Substitutions in a nanobody modeled against gluconate 2-dehydrogenase subunit 3

The target is gluconate 2-dehydrogenase subunit 3 from Pseudovibrio, possibly a single domain of it. The site spans helical residues such as R169 and Y198, strand residues such as R205 and R215, and loops carrying E63, E113 and F116. The binder is a 124-residue nanobody, numbered sequentially rather than by an antibody scheme. All structures and effects described here are computed, not measured.

Target sequence: MYFRLLIIGLLCASAPAMAATQAIKTETIRIQRPKAEQFPLLDEDFNRDTSLEDALDNEFAEEPPLPKLEVFYDDTGLPEAVKVTRAALIEIARSGDVSALAPLFAKQEQPPELSFTPVRDPVGFLKDSSGDGEGHEILAILLDIVTAGYLRLNEGTEEETYVWPYFARYPLHDLTPSQKVEMYQIVTAADYYEMLDYGAWTFYRLGISKNGDVRSFIAGD

Starting nanobody: QVQLVESGGGLVQAGDSLRLACAASGIAFRYYSMGWFRQAPGKEREYIARINPGGGYTYYADSVKGRYTISRDNAKNTAYLQMNSLKPEDTANYYCAADIGGGVIGKNEPYTYWGQGTQVTVSS

This is the structural model for those sequences.
Amino acid sequence: MYFRLLIIGLLCASAPAMAATQAIKTETIRIQRPKAEQFPLLDEDFNRDTSLEDALDNEFAEEPPLPKLEVFYDDTGLPEAVKVTRAALIEIARSGDVSALAPLFAKQEQPPELSFTPVRDPVGFLKDSSGDGEGHEILAILLDIVTAGYLRLNEGTEEETYVWPYFARYPLHDLTPSQKVEMYQIVTAADYYEMLDYGAWTFYRLGISKNGDVRSFIAGD
Amino acid sequence: QVQLVESGGGLVQAGDSLRLACAASGIAFRYYSMGWFRQAPGKEREYIARINPGGGYTYYADSVKGRYTISRDNAKNTAYLQMNSLKPEDTANYYCAADIGGGVIGKNEPYTYWGQGTQVTVSS
């Protein structure tokens, strides 16, 4: 397991990347709040009855629960086109040859989003984003995230997208201990605390459409 | 069940200000990043601003930086976009969107929830 990875996601913010395998002891706090499902009906309570303040009692409802997100680990449920692309990305990442991404991207009608600003030279951009200037670090990141668990977003629509790692669209403050171990295979504890303070995943994430096109491989806030 | 409802759009003159609001229901709002997008006729949708769940970190596209301010009130489940010094090129339909996670959600990345939009028209 490599803790060296840090913060490529904060690269555009230019914070100094701390090299480090800081095996920081984490915190284990937890929170907190009752999550009722989308409607607060039967969940606990909301009902204490009574009245008092109108806007409050009437206005709402205790907070709805966070959505129940189904995390997948097995590629047998991926559409065939997505499996093919994922396998190609894994093979390219293991080969160490970032230039091999160019022909894979060139076949797509829409180029993948690699930055929030337009990118004309994807391979050059990825090398520049890599801490070693050669693209090996960015390929290691790609491999780490594309072999992690994933989410299926907007299923059944034309925007159906498969997103790696699932942490990119998951409540980070609500991770189980086992999920934290999964996450720490990708980012450090320092990264996690920064993202938790930010309130969202800011490291790399990969999106593949249901037809196998890479929609995005991007980081940042 | 989940709804994001924008309000505050309208017709104004160049140089005027407007404040848009996005009222959310059906989500635990304080855990969601909120974004604002706009789309002018015949153009691609433009990502213009975002605020993290806690409200302390914001992002603005260069086209609006310095003129627009995003904010949120987690007690009211509402995000806001204050738009100052409006120009005719700011004319567009303005949408809010919400998602758990992700940093700046790029134009190829899906948001889970979207509002229906509110029109802002800036005349010369």
């Amino acid at each position: 397991m490599y803790f060296r990875l840090l913060i490529i996601g904060l690269l555009c913010a230019s914070a100094p990347a701390m090299a480090a395998t800081q095996a920081i002891k984490t915190e284990t706090i937890r929170i907190q709040r009752p999550k009722a499902e989308q409607f607060p009906l039967l969940d606990e309570d909301f009902n204490r009855d009574t009245s008092l303040e109108d806007a409050l009692d009437n206005e709402f409802a205790e907070e709805p629960p966070l959505p129940k997100l189904e995390v997948f680990y097995d590629d047998t449920g991926l559409p065939e086109a997505v499996k093919v692309t994922r396998a190609a990305l894994i093979e390219i990442a293991r080969s160490g040859d970032v230039s091999a991404l160019a022909p894979l991207f060139a076949k797509q009608e829409q180029p993948p989003e690699l930055s929030f600003t337009p990118v004309r030279d994807p391979v050059g951009f990825l090398k520049d984003s890599s801490g070693d200037g050669e693209g090996h670090e960015i390929l290691a990141i790609l491999l780490d995230i594309v072999t992690a668990g994933y989410l299926r977003l907007n299923e059944g629509t034309e925007e159906e997208t498969y997103v790696w790692p699932y942490f990119a669209r998951y409540p980070l403050h609500d991770l189980t201990p086992s999920q934290k171990v999964e996450m720490y295979q990708i980012v450090t504890a320092a990264d996690y605390y920064e993202m938790l303070d930010y309130g969202a995943w800011t490291f790399y994430r990969l999106g593949i459409s249901k037809n196998g096109d890479v929609r995005s491989f991007i980081a940042g806030d | 069940q989940v709804q994001l409802v924008e309000s505050g759009g309208g017709l104004v003159q160049a140089g005027d200000s407007l404040r848009l609001a996005c009222a959310a229901s059906g989500i635990a709002f304080r855990y969601y990043s909120m974004g604002w997008f706009r789309q002018a006729p015949g153009k691609e949708r433009e990502y213009i601003a975002r605020i993290n769940p806690g409200g302390g970190y914001t992002y603005y596209a260069d086209s609006v930086k310095g003129r627009y301010t995003i904010s949120r009130d987690n007690a009211k489940n509402t995000a806001y976009l204050q738009m100052n010094s409006l120009k005719p090129e700011d004319t567009a339909n303005y949408y809010c969107a919400a998602d758990i996670g992700g940093g700046v959600i790029g134009k190829n990345e899906p948001y889970t929830y979207w509002g229906q939009g509110t029109q802002v028209t800036v005349s010369s």

The starting design serves as the initial lead, and every substitution is in the binder.

The first variant, D99A with V104I in CDR3, is predicted to enhance affinity. A99 gives up a salt bridge to target R169, while I104 keeps valine's packing against target F116 and D221 and its backbone hydrogen bond to target R205. The pose shifts, adding a backbone hydrogen bond from binder I100 to target R169 and easing a like-charge approach between binder R30 and target R33, although two CDR2 contacts are lost. The salt bridge appears dispensable, but neither substitution can be credited alone. This variant becomes the current lead.

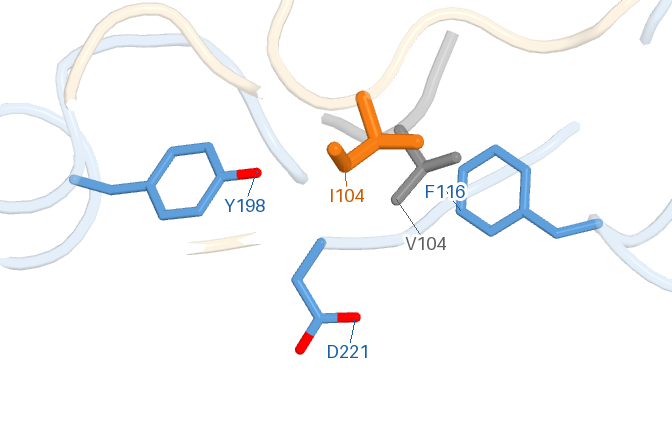
V104I beside target F116, Y198 and D221, with the old side chain in gray, the new one in orange and target residues in blue. Dashes in these pictures mark polar contacts in a single prediction; the discussion ignores those that don't recur across predictions.

When I100S and G102E are modeled in CDR3, the complex is destabilized. I100 packs against target P67 and bonds through its backbone to target R169, and serine keeps neither contact. In a shifted pose, E102 gains packing on target P171 and hydrogen bonds to target L172 and H173, apparently too little to compensate. The lead is unchanged.

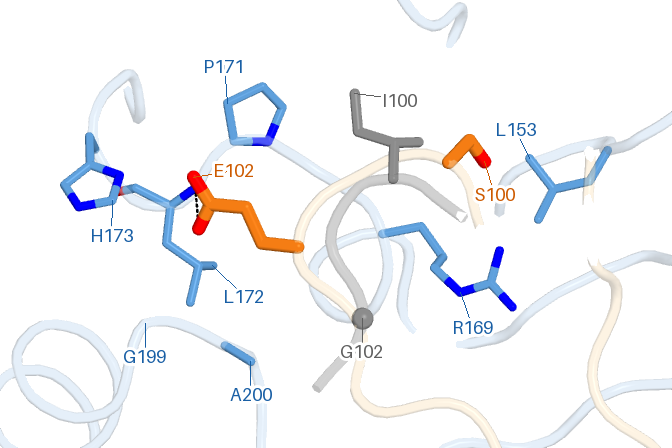
G102E and I100S with target R169, P171, L172 and H173.

For G54N in CDR2 with Y111F in CDR3, the computed outcome is positive for binding. G54 has no steady contact, whereas N54 hydrogen-bonds to the backbone of target D197 and Y198. F111 retains tyrosine's backbone bond to target N154. As the pose adjusts, binder P110 packs on target R169 and the I100 backbone bond disappears. The new amide bonds are a plausible, though not isolated, source of the gain. Both substitutions are carried forward.

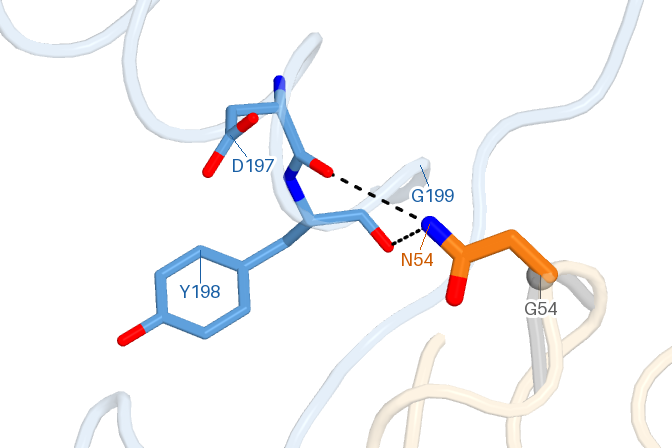
G54N near target D197, Y198 and G199, with the old binder laid onto the new pose.

Relative to the current lead, N108K with E109A in CDR3 makes the predicted interaction much weaker. In the lead, N108 hydrogen-bonds with target P111, E113 and R215, and E109 forms a salt bridge with target R205. Lysine has a different reach and bonding pattern from asparagine, and alanine has no charge. No reliable pose emerges, and the pair is dropped.

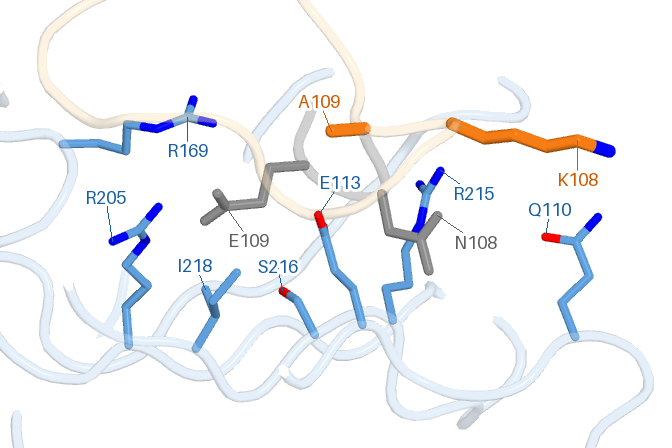
N108K and E109A near target E113, R205 and R215, with the variant laid onto the earlier pose.

Y32A in CDR1 with K107Q in CDR3 is predicted to be affinity-enhancing. Y32 only grazes target P67, and alanine makes no steady contact. Q107 keeps the backbone hydrogen bond to target E113 but loses lysine's packing there. The local contacts do not explain the gain, although the shifted pose adds a backbone bond from binder I104 to target Y198. This variant becomes the current lead.

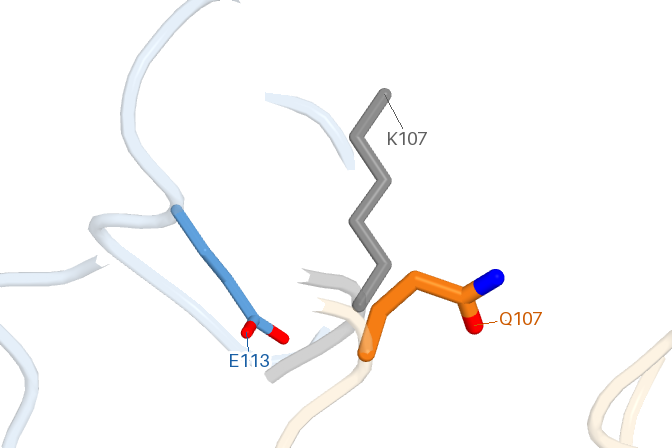
K107Q beside target E113.

Modeling Y31N in CDR1 with G101L in CDR3 strongly destabilizes the complex. The Y31 ring packs against target L66 and H173, while the smaller asparagine merely brushes L66. G101 lies lightly against target residues 167–170, A200 and W201. Leucine packs on target R169, but the binder adopts a different pose, suggesting that the added bulk fits poorly. The lead stands.

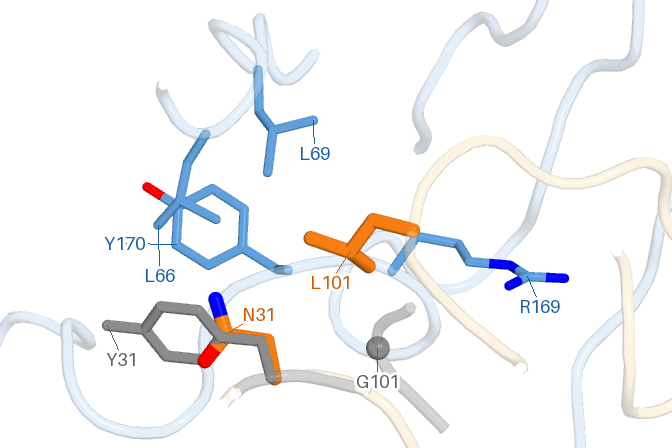
G101L and Y31N near target L66, R169 and Y170, with the old binder laid onto the new pose.

Y57W in CDR2 with N108D in CDR3 is computed to be strongly negative for binding, and its placement on the target is uncertain. In the lead, Y57 packs on target Y198 and D221, where a larger ring may not fit. Aspartate at 108 preserves asparagine's shape but loses its side-chain hydrogen-bond donor and would put negative charge beside target E113. Neither substitution is kept.

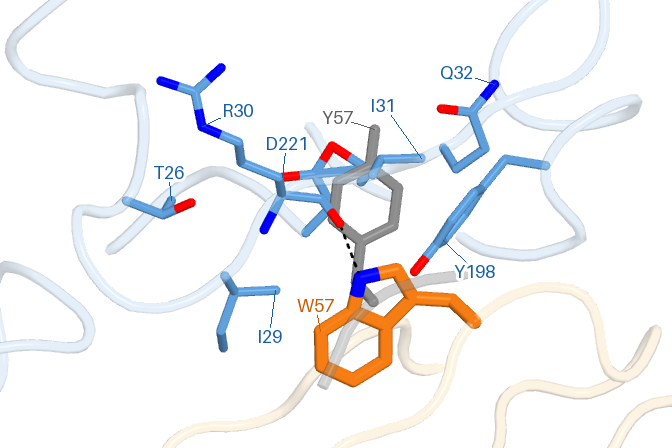
Y57W with target T26, Y198 and D221.

R50L in CDR2 with Q107S in CDR3 weakens the predicted interaction. R50 has only a glancing contact with target F116, and leucine has no steady one. S107 adds a second hydrogen bond to target E113. The pose shifts, however, and CDR1 gains contacts while binder N52 loses its packing on target Y198 and binder Y59 leaves target F116. That exchange appears unfavorable, and the lead is retained.

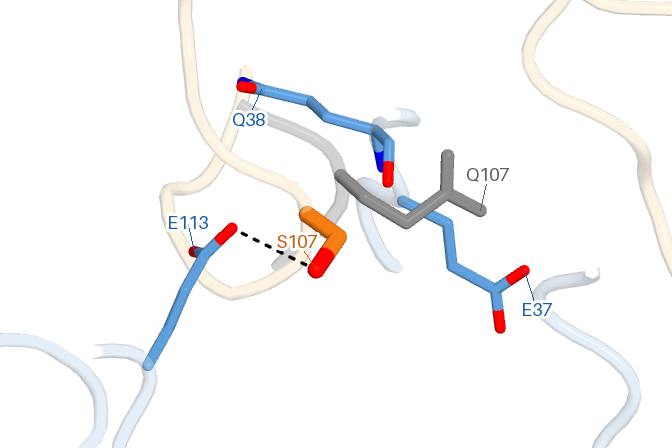
Q107S near target E37, Q38 and E113, with the old binder laid onto the new pose.

The prediction for Y59I in CDR2 with G101M in CDR3 is a large reduction in affinity. Y59 packs on target F116 and hydrogen-bonds to its backbone, and isoleucine does neither. M101 packs against target R169, Y170 and P171, but in the shifted pose binder N52, N54 and Y57 each lose a contact with target D197 or Y198. Filling the space at 101 may displace CDR2. The variant is set aside.

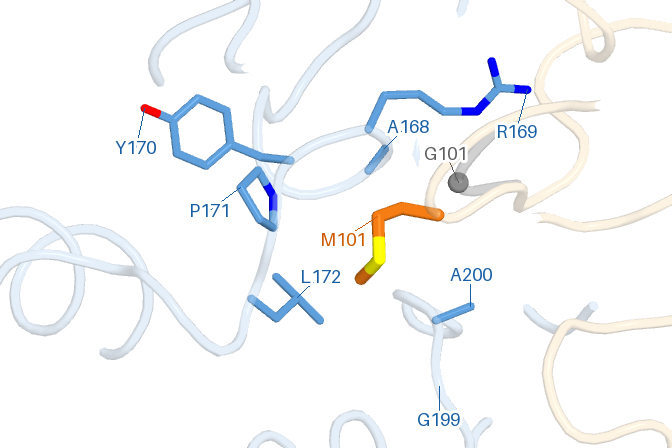
G101M with target R169, Y170, P171 and A200.

When G103E and I105V are modeled in CDR3, the complex is greatly destabilized. E103, like glycine, makes only light contacts around target Y198, A200 and W201, but it also brings an acid near target D221. Position 105 grazes target R169 with either side chain. The pose moves, and the contacts of binder Y59 with target F116 and binder I104 with target Y198 are lost, possibly through crowding or repulsion at 103. The lead remains in place.

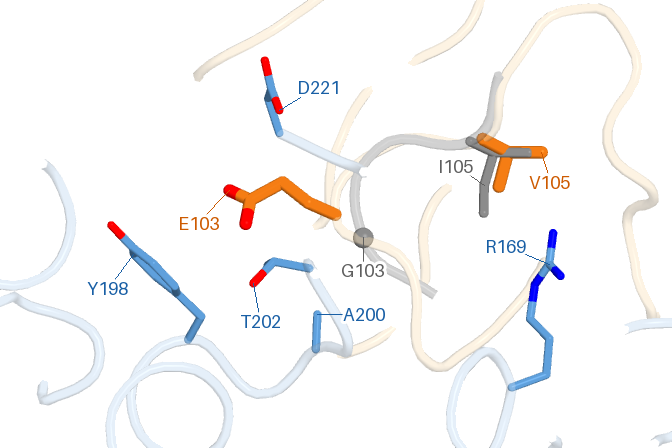
G103E and I105V with target R169, Y198, A200 and D221.

N52F with N54Y in CDR2 gives a computed outcome that is strongly negative for binding, with no dependable pose. Both asparagines hydrogen-bond to the backbone of target Y198, and N54 also bonds to target D197. Bulky aromatic rings are unlikely to reproduce these short-range polar contacts. The pair is discarded.

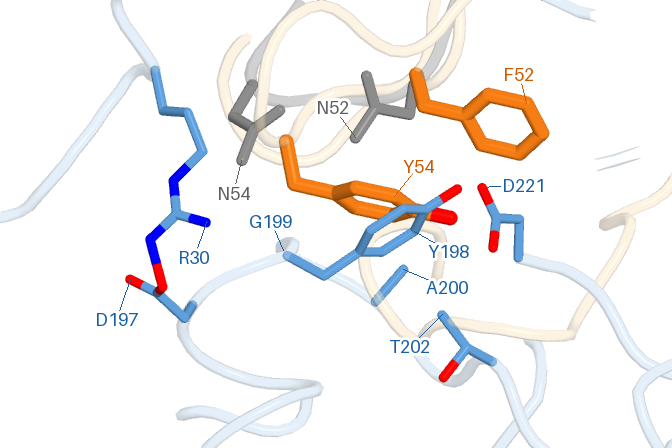
N54Y and N52F near target D197, Y198 and G199, with the variant laid onto the earlier pose.

Against the current lead, R30Y in CDR1 with E109Y in CDR3 makes the predicted interaction far weaker and leaves the docking unresolved. The substitutions remove two salt bridges, binder R30 to target E63 and binder E109 to target R205. Neutral tyrosine can replace neither, and relieving the like-charge approach of E109 to target E113 apparently does not compensate. The lead is kept.

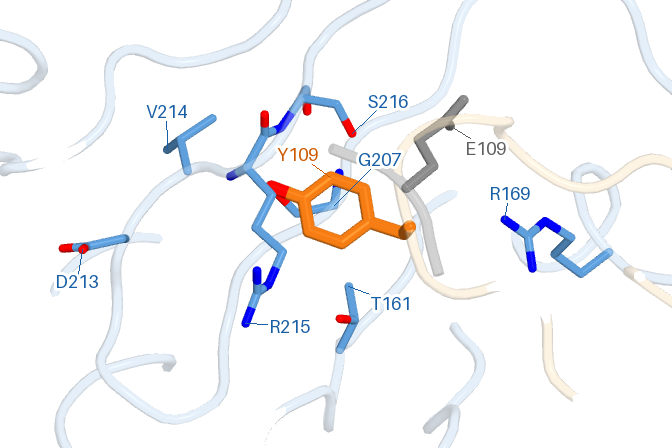
E109Y near target T161, R169, R215 and S216, with the variant laid onto the earlier pose.

G101L with G103Y in CDR3 is predicted to reduce affinity sharply. In place of the glycines' light contacts, L101 packs on target L66, R169, Y170 and P171, and Y103 on target D221. These contacts arise in a different pose, suggesting that the lead's arrangement depends on the small size or flexibility of glycine. Neither change is adopted.

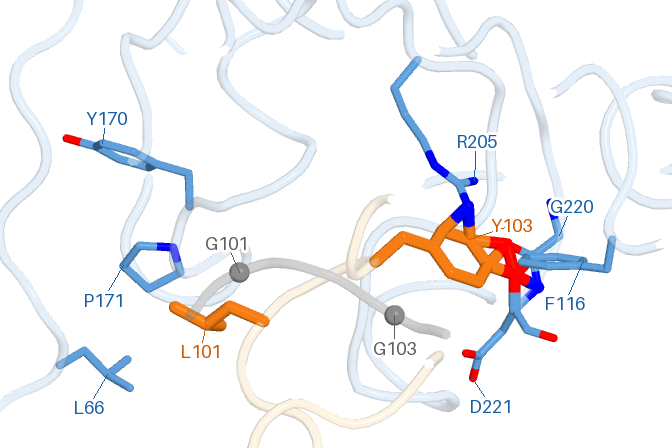
G101L and G103Y with target L66, Y170, P171 and D221.

With Y59S in CDR2 and T112I in CDR3, the modeled complex is much less stable. Serine loses both tyrosine contacts with target F116, and I112 loses threonine's marginal contact with target N154. The shifted pose also costs binder R30, I104 and N108 a contact each. As with Y59I, removing the tyrosine is a likely contributor. The lead is unchanged.

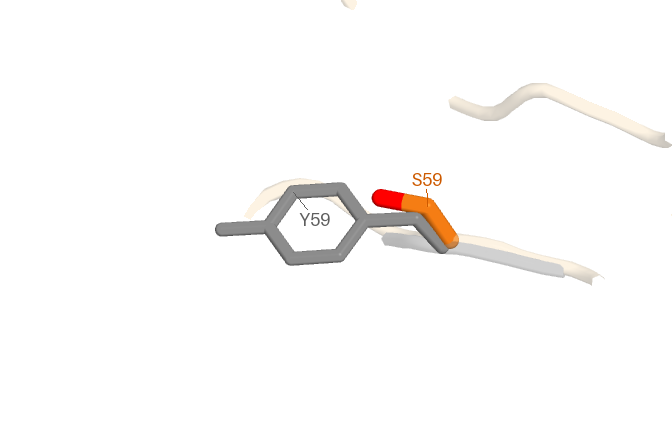
Y59S, with the old binder laid onto the new pose and no target residue close enough to draw.

Reverting N54G in CDR2 and I104V in CDR3 is computed to be strongly negative for binding. G54 loses the hydrogen bonds to target D197 and Y198. V104 still packs on target F116 and bonds to target R205, and it adds packing on target D221, but it lacks the backbone bond to target Y198. The pose shifts, and binder Y59 loses its hydrogen bond to target F116. This supports N54 and I104 as a pair without separating them, and both stay.

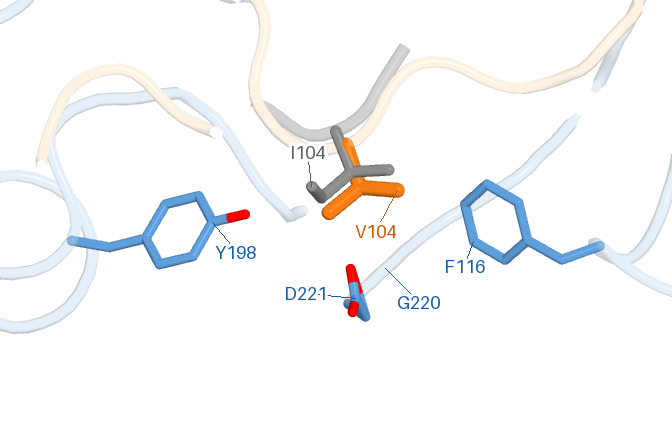
I104V with target F116, Y198 and D221.

The best design overall is the fifth variant, which carries Y32A, G54N, D99A, V104I, K107Q and Y111F. It is predicted to bind far better than the starting design, and its interface is modeled with confidence.

Final nanobody: QVQLVESGGGLVQAGDSLRLACAASGIAFRYASMGWFRQAPGKEREYIARINPNGGYTYYADSVKGRYTISRDNAKNTAYLQMNSLKPEDTANYYCAAAIGGGIIGQNEPFTYWGQGTQVTVSS

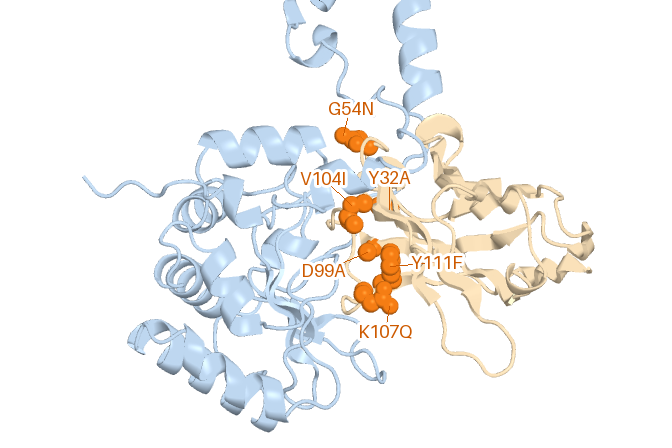
The final complex, with the target in pale blue, the binder in pale orange and side chains that differ from the start as orange spheres.

Because all substitutions come in pairs, preferences at single positions are inferences. In CDR2, the predictions favor small amides at 52 and 54 that bond to the target backbone at D197 and Y198, with tyrosines at 57 and 59 against target Y198 and F116. In CDR3, they favor isoleucines at 100 and 104 against target P67 and F116, a neutral amide at 108 bonding to target P111 and R215, and an acid at 109 facing target R205. In CDR1, they favor a positive charge at 30 opposite target E63 and an aromatic ring at 31 against target L66 and H173.

Binder positions 32 and 99 accept alanine, while 107 and 111 bond through their backbones and tolerate glutamine and phenylalanine, respectively. The predictions disfavor larger side chains in place of glycines 101 and 103, aromatic rings at 52 and 54, either charge at 108, and loss of the salt bridges at 30 and 109. New contacts appear to offer little when they draw CDR2 away from target F116 and Y198.